An arginine stood out on the strands of our target, a CARDB domain-containing protein, offering a positive charge amid mostly hydrophobic and small polar side chains. The binder was an antibody Fv.

The target sequence was: MAPPPGIGVPSTGTILLTLENPTSAEETVRILIDDSEVAKLTIPAGATQRASLPIGISAGPATPTSLEAVTAGGKRLQQSVTLVPGGAVPVSLRLE

The starting Fv was: VH: EVQLVESGAEVKKPGSSVKVSCKASGGTLSNYAITWVRQAPGQGLEWVGGFFPIRGSTNYAQKFQGRVTITADESTSTAYMELTSLTSEDTAVYYCARVEMLMPFGFDPWGQGTLVTVSS VL: DIQLTQSPSSLSASVGDRVTITCQASQDIGGYLNWYQQKPGKAPNLLIYDASRLQTGVPSRFRGSGSGTDFTFTISSLQPEDIATYYCQQGFLPPYTFGQGTRLEIK

A model of the two together, with the target as the first chain:
Amino acid sequence: MAPPPGIGVPSTGTILLTLENPTSAEETVRILIDDSEVAKLTIPAGATQRASLPIGISAGPATPTSLEAVTAGGKRLQQSVTLVPGGAVPVSLRLE
Amino acid sequence: EVQLVESGAEVKKPGSSVKVSCKASGGTLSNYAITWVRQAPGQGLEWVGGFFPIRGSTNYAQKFQGRVTITADESTSTAYMELTSLTSEDTAVYYCARVEMLMPFGFDPWGQGTLVTVSS
Amino acid sequence: DIQLTQSPSSLSASVGDRVTITCQASQDIGGYLNWYQQKPGKAPNLLIYDASRLQTGVPSRFRGSGSGTDFTFTISSLQPEDIATYYCQQGFLPPYTFGQGTRLEIK
């Protein structure tokens, strides 16, 4: 018996994040998904950090997901990402 | 610092279900994904599925679709894996492990494993 | 699903030898490749993440390299306590699959 229409089956889309810190100082970066902080990342001077962020996607109409990286100094890098089930979206952010 | 403690060994009959728990101690599961990996006797590691806390979702390996349910209770820092319609081929040690979402660090730490034996 | 093929399936080596294990992915996974050690009766232990980064507390004789589809795990000077089975695992996309494992024995 099939489930009723409209009952969502949660699925996962993935952001494949690359954060580059070209500065001469270690940077601590807060990562926000749709304005909610989901993690904090410390990136050594001159280093590049990769992350995999599996994110739940509801069954309704696709809406863009907001990804934001905020440094301790208040710099903000924001990107809008459209996720599909079982798909990955690469995002590259460079701290300056 | 964080340790994952799993529930005790189970002996089950074919056709029944098992539910294994995985509790974080010395920390919480907030903002961490929990994954389940099994290992049949003498065999390799097989990813079963996981719970991902950003907007709460599950993902299951295809061979377990329809038979496995993974849940998490953040208030008790406990994850659960339920596997139904058991056969002797489901006899394995079932591990839970934490995934650090911001770095693809794989799985660290692991629970001690829960032996599930399915026999008639 | 992303398939990982390890080579060899098993090997024997002497203490002090350089040991090399490879892992090939069925598609480009960037650097999202991890390595685990599993000793008999124990849970796996993460050694290397992000292809080449050493987990805290792991001896420096363990090293990983590679990107894309071809990855290498090396023990520079084999020690008696390194008897274990070694697994690669991809963290690129769920399902987070494992290689079939490499059983390492000491002569």

Every structure and outcome here came from computational prediction, not from an assay. Residues are numbered sequentially along each chain, not by an antibody scheme. Binder residues carry VH or VL, and all others belong to the target, including that arginine, R50.

At the start, the VL loops met L16, R50 and their neighbours, while CDR-H3 lay against A39, L41 and L53. CDR-H2 covered a patch around I33, V38 and I55.

The first variant, VL Y32F in CDR-L1, was predicted to be neutral. The tyrosine had rested against L16, R50, A51 and S52 and formed a hydrogen bond to the A51 backbone. Phenylalanine kept the packing without the bond, so the ring apparently sufficed in this setting. The starting design remained the current lead.

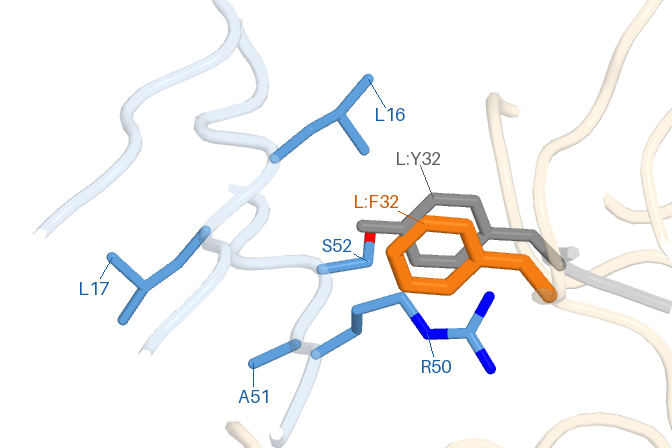
VL Y32F is shown near target L16, R50, A51 and S52, with the old side chain gray, the new one orange and target residues blue. These views use one predicted model apiece and draw its polar contacts as dashes; some don't hold up in repeat predictions, and the text doesn't count them.

With VH R55G, in CDR-H2, predicted binding was weaker. The arginine had formed a salt bridge with D34 and leaned on I55 and G56, whereas glycine only grazed G56. New contacts from CDR-H3 apparently could not make up for the lost charge pair and packing, and the arginine stayed.

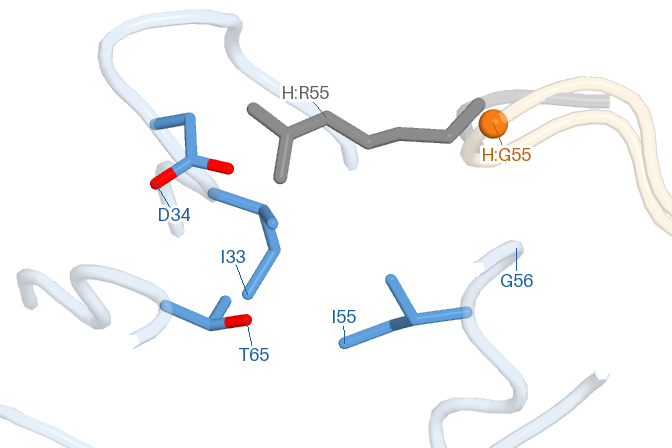
VH R55G is shown with target D34, I55 and G56.

VL G30D was predicted to be beneficial. Glycine at this CDR-L1 position had made no lasting contact, but aspartate formed a salt bridge with R50, which already paired with VL D50. A second carboxylate beside that positive charge plausibly explained the gain, though VH I54 also picked up contact with L53. This variant became the current lead.

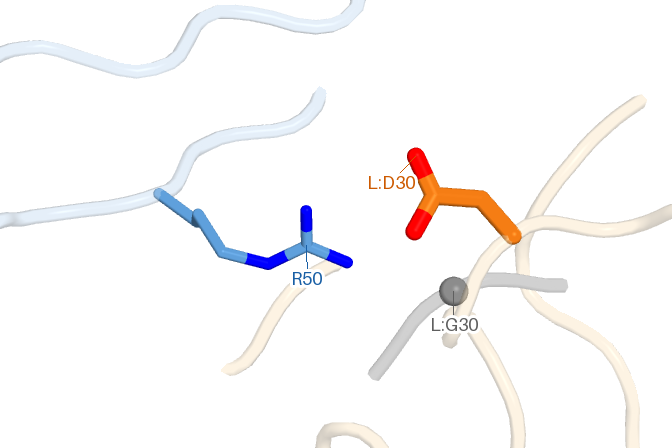
VL G30D is shown with target R50.

Next door, VL G31A left predicted binding about the same. Glycine and alanine alike only brushed R50, so the extra methyl group seemed to find nothing to do. It was not kept.

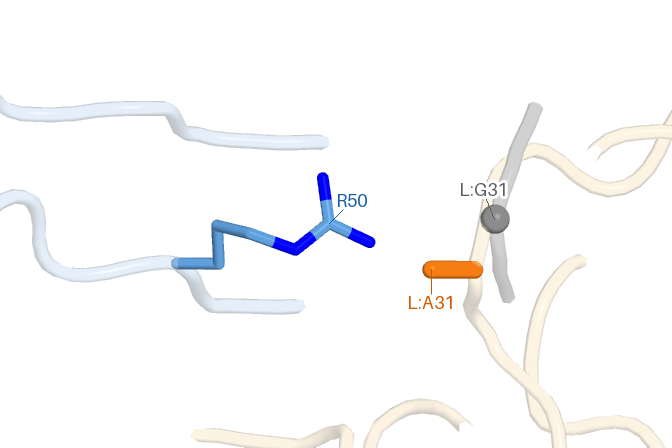
VL G31A is shown beside target R50.

Two changes in CDR-L3, VL F92Y and VL L93K, together made predicted binding stronger. The tyrosine preserved the phenylalanine's contact with L16, reached A88 and added a backbone hydrogen bond with S52. Where leucine had lain against G87 and A88, lysine kept the A88 contact and donated a hydrogen bond to the G86 backbone. Adding polar bonds while retaining packing may have been the advantage, but we cannot credit either change alone. Both entered the current lead.

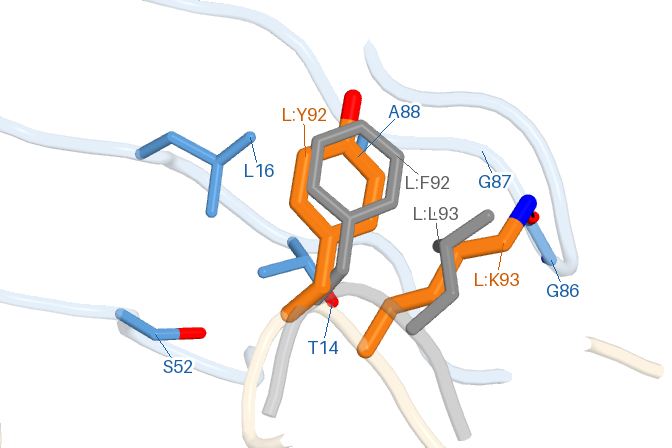
VL F92Y and VL L93K are shown with target L16, S52, G86, G87 and A88.

Back in CDR-H2, VH S57A was predicted to be neutral. Serine's hydrogen bond to T12 disappeared, leaving alanine in faint contact with S11, T12 and G56. Meanwhile VH N59 formed its own hydrogen bond to T12, which may have compensated. The serine was retained.

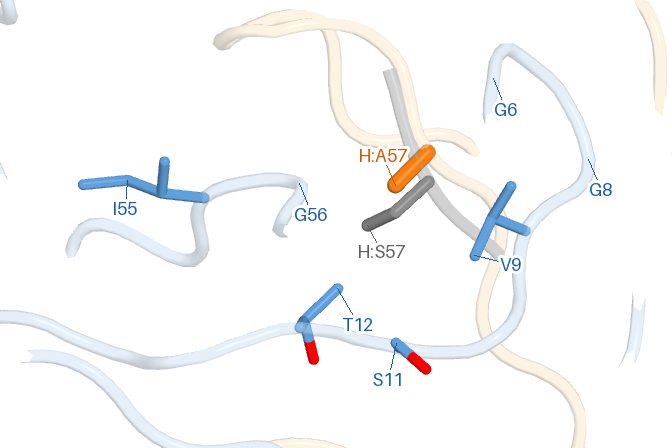
VH S57A is shown with target residues including S11, T12 and G56.

VL Y32F then came up on the updated lead, and this time it was predicted to be deleterious. As before, the ring kept its packing and lost the hydrogen bond to A51. CDR-H3 also adjusted: VH F105 took over contact with P54 from VH M101, and VH L102 met L41. The hydroxyl may have mattered more in this background, although the local contacts did not show why. The tyrosine stayed.

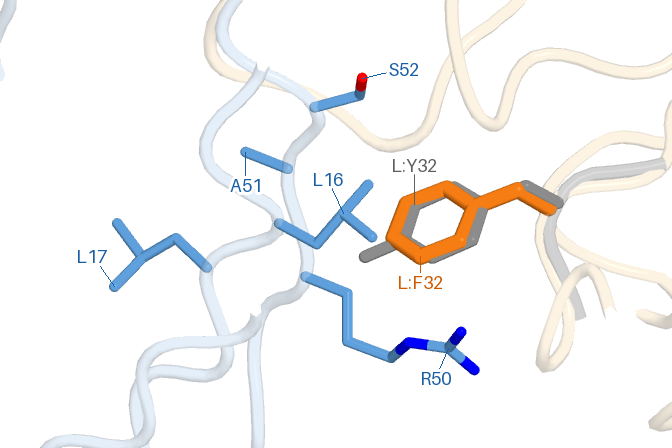
VL Y32F is shown among target L16, L17, R50, A51 and S52.

Combining VH M103Q with VL Y32F also gave weaker predicted binding than the current lead. The CDR-H3 methionine had rested on Q49, while the more polar glutamine only skimmed R50 and A51. The phenylalanine again lacked the bond to A51. Since VL Y32F alone had been unfavorable on this lead, the glutamine's own effect remained unknown. Neither change was kept.

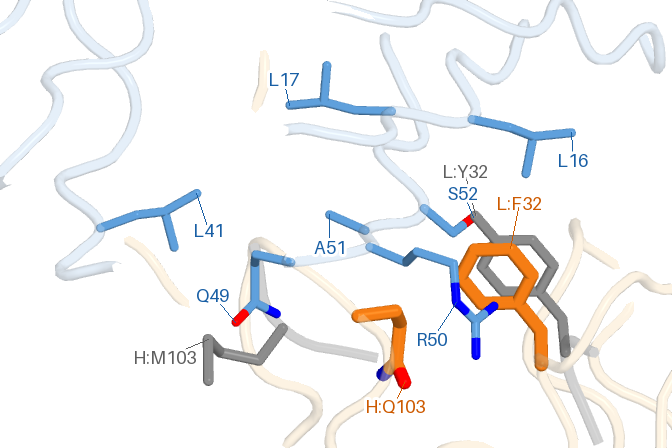
VH M103Q and VL Y32F are shown with target L16, Q49, R50, A51 and S52.

VH N59T made no appreciable difference to predicted binding. Threonine turned a glancing contact between this CDR-H2 position and T12 into a hydrogen bond. That perhaps added little because VH S57 already offered T12 a partner, and the current lead stood.

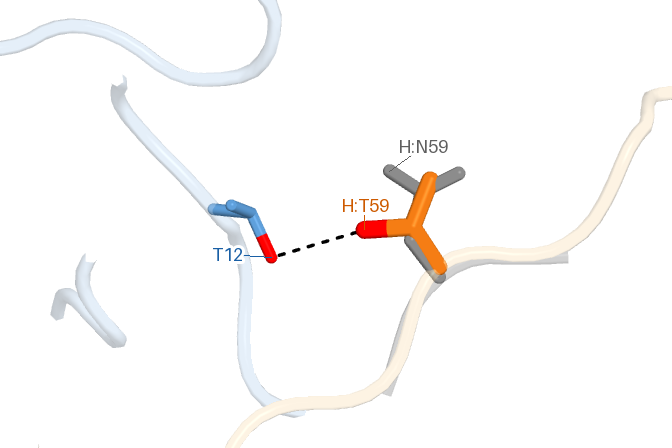
VH N59T is shown with target T12.

In CDR-L2, VL R53L was predicted to be neutral. The arginine had bonded to the T48 backbone in the starting design, but by now it scarcely reached that residue. Leucine made no stable contact, so there had seemingly been little to lose. The change was set aside.

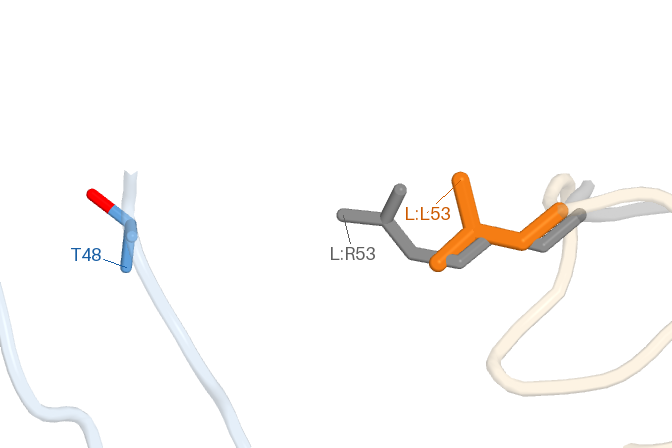
VL R53L is shown with target T48.

The pair VH S57V and VL Y32V was predicted to be deleterious. In VH, valine traded the hydrogen bond with T12 for packing against S11 and G56. In VL, valine lost the tyrosine's broad packing and its bond to A51, only just reaching L16 and R50. The Fv shifted on the target, CDR-H3 contacts rearranged, and VL G91 lost its backbone hydrogen bond to S52. Removing the ring was a likely cause, but neither valine was tested alone, and neither was kept.

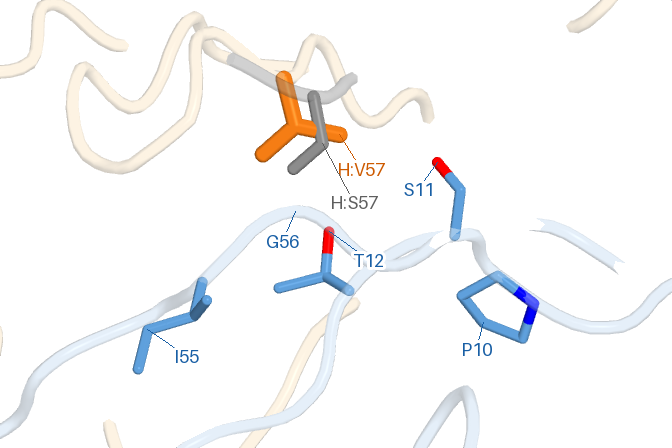
VH S57V is shown with target S11, T12 and G56.

Predicted binding was stronger with VH V99A. Neither valine nor alanine at this CDR-H3 position held any contact with the target, so we have to look further along the loop. VH M101 gained a backbone-to-backbone hydrogen bond with S52, and VH L102 gained a backbone hydrogen bond with Q49. In CDR-H2, VH F52 also reached T12. In exchange, VH L102 left A39 and VH M103 left Q49. The smaller side chain may have let the loop settle along the target strand. This variant became the current lead.

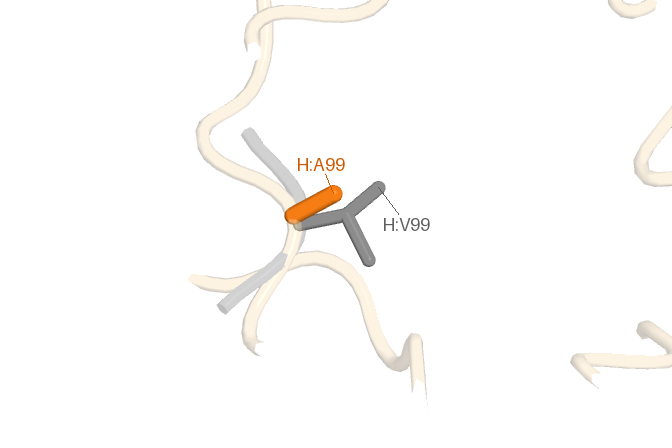
VH V99A is shown with no target residue close enough to be drawn.

In the same loop, VH P104L weakened predicted binding. Proline had sat against R50, A51 and S52, and leucine lost the S52 contact. VH M101 also lost its backbone bond to S52 and its packing against L53. Proline restricts the backbone, and that restraint probably helped hold the loop against the strand. It stayed in place.

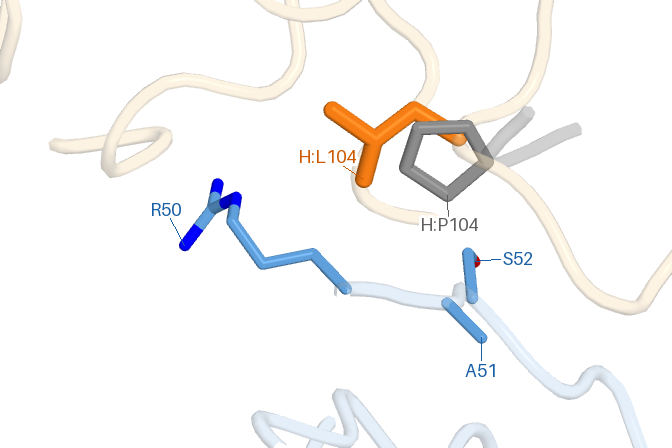
VH P104L is shown with target R50, A51 and S52.

VL R53Q was predicted to be neutral and was not carried forward. Like leucine earlier, glutamine gave up the marginal contact with T48. Charged, hydrophobic and polar residues had now fared alike here, suggesting a peripheral position.

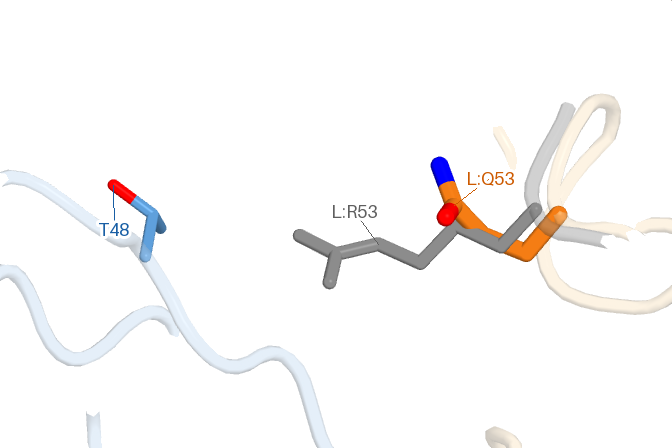
VL R53Q is shown near target T48.

With VH F105I, predicted binding was essentially unchanged. Isoleucine lay against S52 and P54 as phenylalanine had, although VH F52 lost touch with T12. Hydrophobic bulk without a ring seemed adequate at this CDR-H3 position. The current lead kept its phenylalanine.

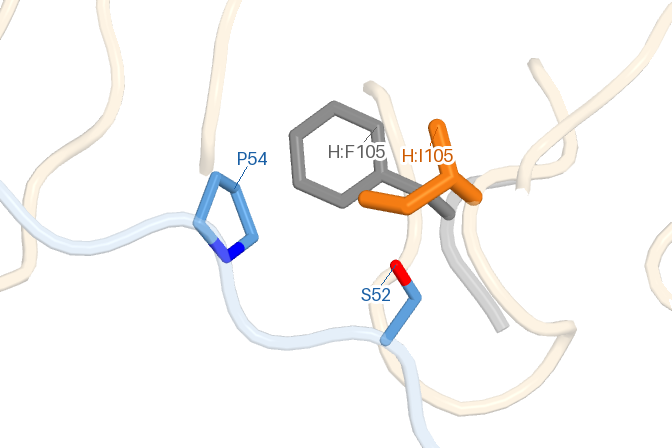
VH F105I is shown with target S52 and P54.

VL D50E, in CDR-L2, was predicted to be deleterious. Aspartate had both packed against R50 and formed a salt bridge with it, while glutamate merely brushed Q49 and R50. CDR-H3 rearranged too, and VH M101 lost its backbone bond to S52. The charge was the same, so the extra methylene probably spoiled the geometry. The aspartate was retained.

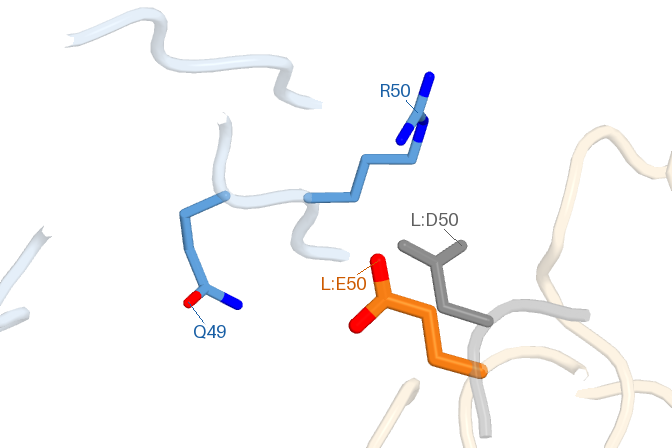
VL D50E is shown with target Q49 and R50.

For VL P94Q, in CDR-L3, predicted binding was weaker. Glutamine kept the proline's contact with T12 and even added a hydrogen bond to it. However, hydrogen bonds vanished between VH S57 and T12, VL Y92 and S52, and VL K93 and G86. The proline may have been shaping the loop for its neighbours, and it stayed.

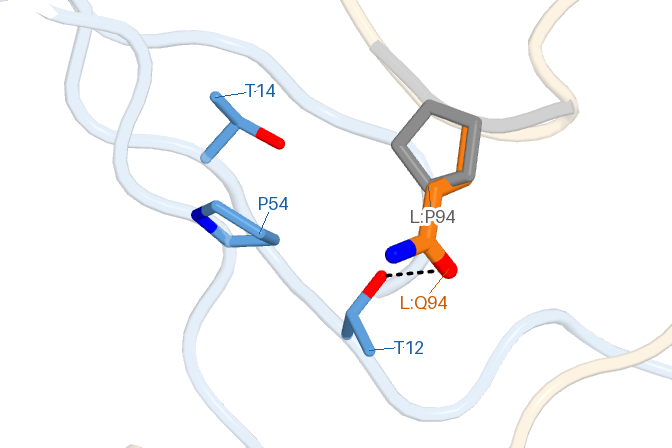
VL P94Q is shown with target T12, T14 and P54.

The best design overall therefore carried VL G30D, VL F92Y, VL L93K and VH V99A. Its predicted binding was far stronger than that of the starting Fv, and its interface was modelled with confidence.

Its sequence was: VH: EVQLVESGAEVKKPGSSVKVSCKASGGTLSNYAITWVRQAPGQGLEWVGGFFPIRGSTNYAQKFQGRVTITADESTSTAYMELTSLTSEDTAVYYCARAEMLMPFGFDPWGQGTLVTVSS VL: DIQLTQSPSSLSASVGDRVTITCQASQDIDGYLNWYQQKPGKAPNLLIYDASRLQTGVPSRFRGSGSGTDFTFTISSLQPEDIATYYCQQGYKPPYTFGQGTRLEIK

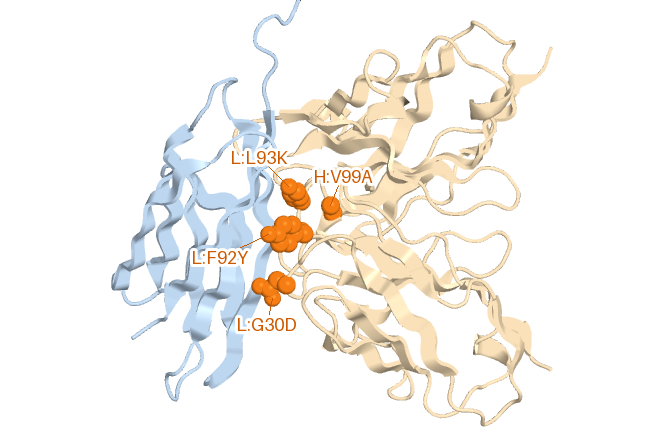
The whole final complex is shown with the target pale blue, the binder pale orange and side chains that differ from the start as orange spheres.

So what did this target want from a binder? The predictions favored aspartates at VL 30 and VL 50 to meet R50, and arginine at VH 55 to meet D34. They favored tyrosine at VL 32 across L16, R50 and S52, although its bond to A51 was not evident in the final model. VL Y92 and VL K93 were favored as a pair, combining packing with hydrogen bonds.

Loop shape appeared to matter as well. The predictions preferred a small alanine at VH 99 and prolines at VH 104 and VL 94, all associated with hydrogen bonds from their loops to S52. VH F52 and VH I54 covered hydrophobic target surface but were never varied. There was some freedom at VH 57, VH 59, VL 31 and VL 53, and VH 105 accepted another hydrophobic residue.

The predictions argued against stripping away the VH 55 side chain, lengthening the acid at VL 50, replacing either proline, or giving up the VL 32 tyrosine in the improved background. They also cautioned against gaining a hydrogen bond at one position at the expense of those around it.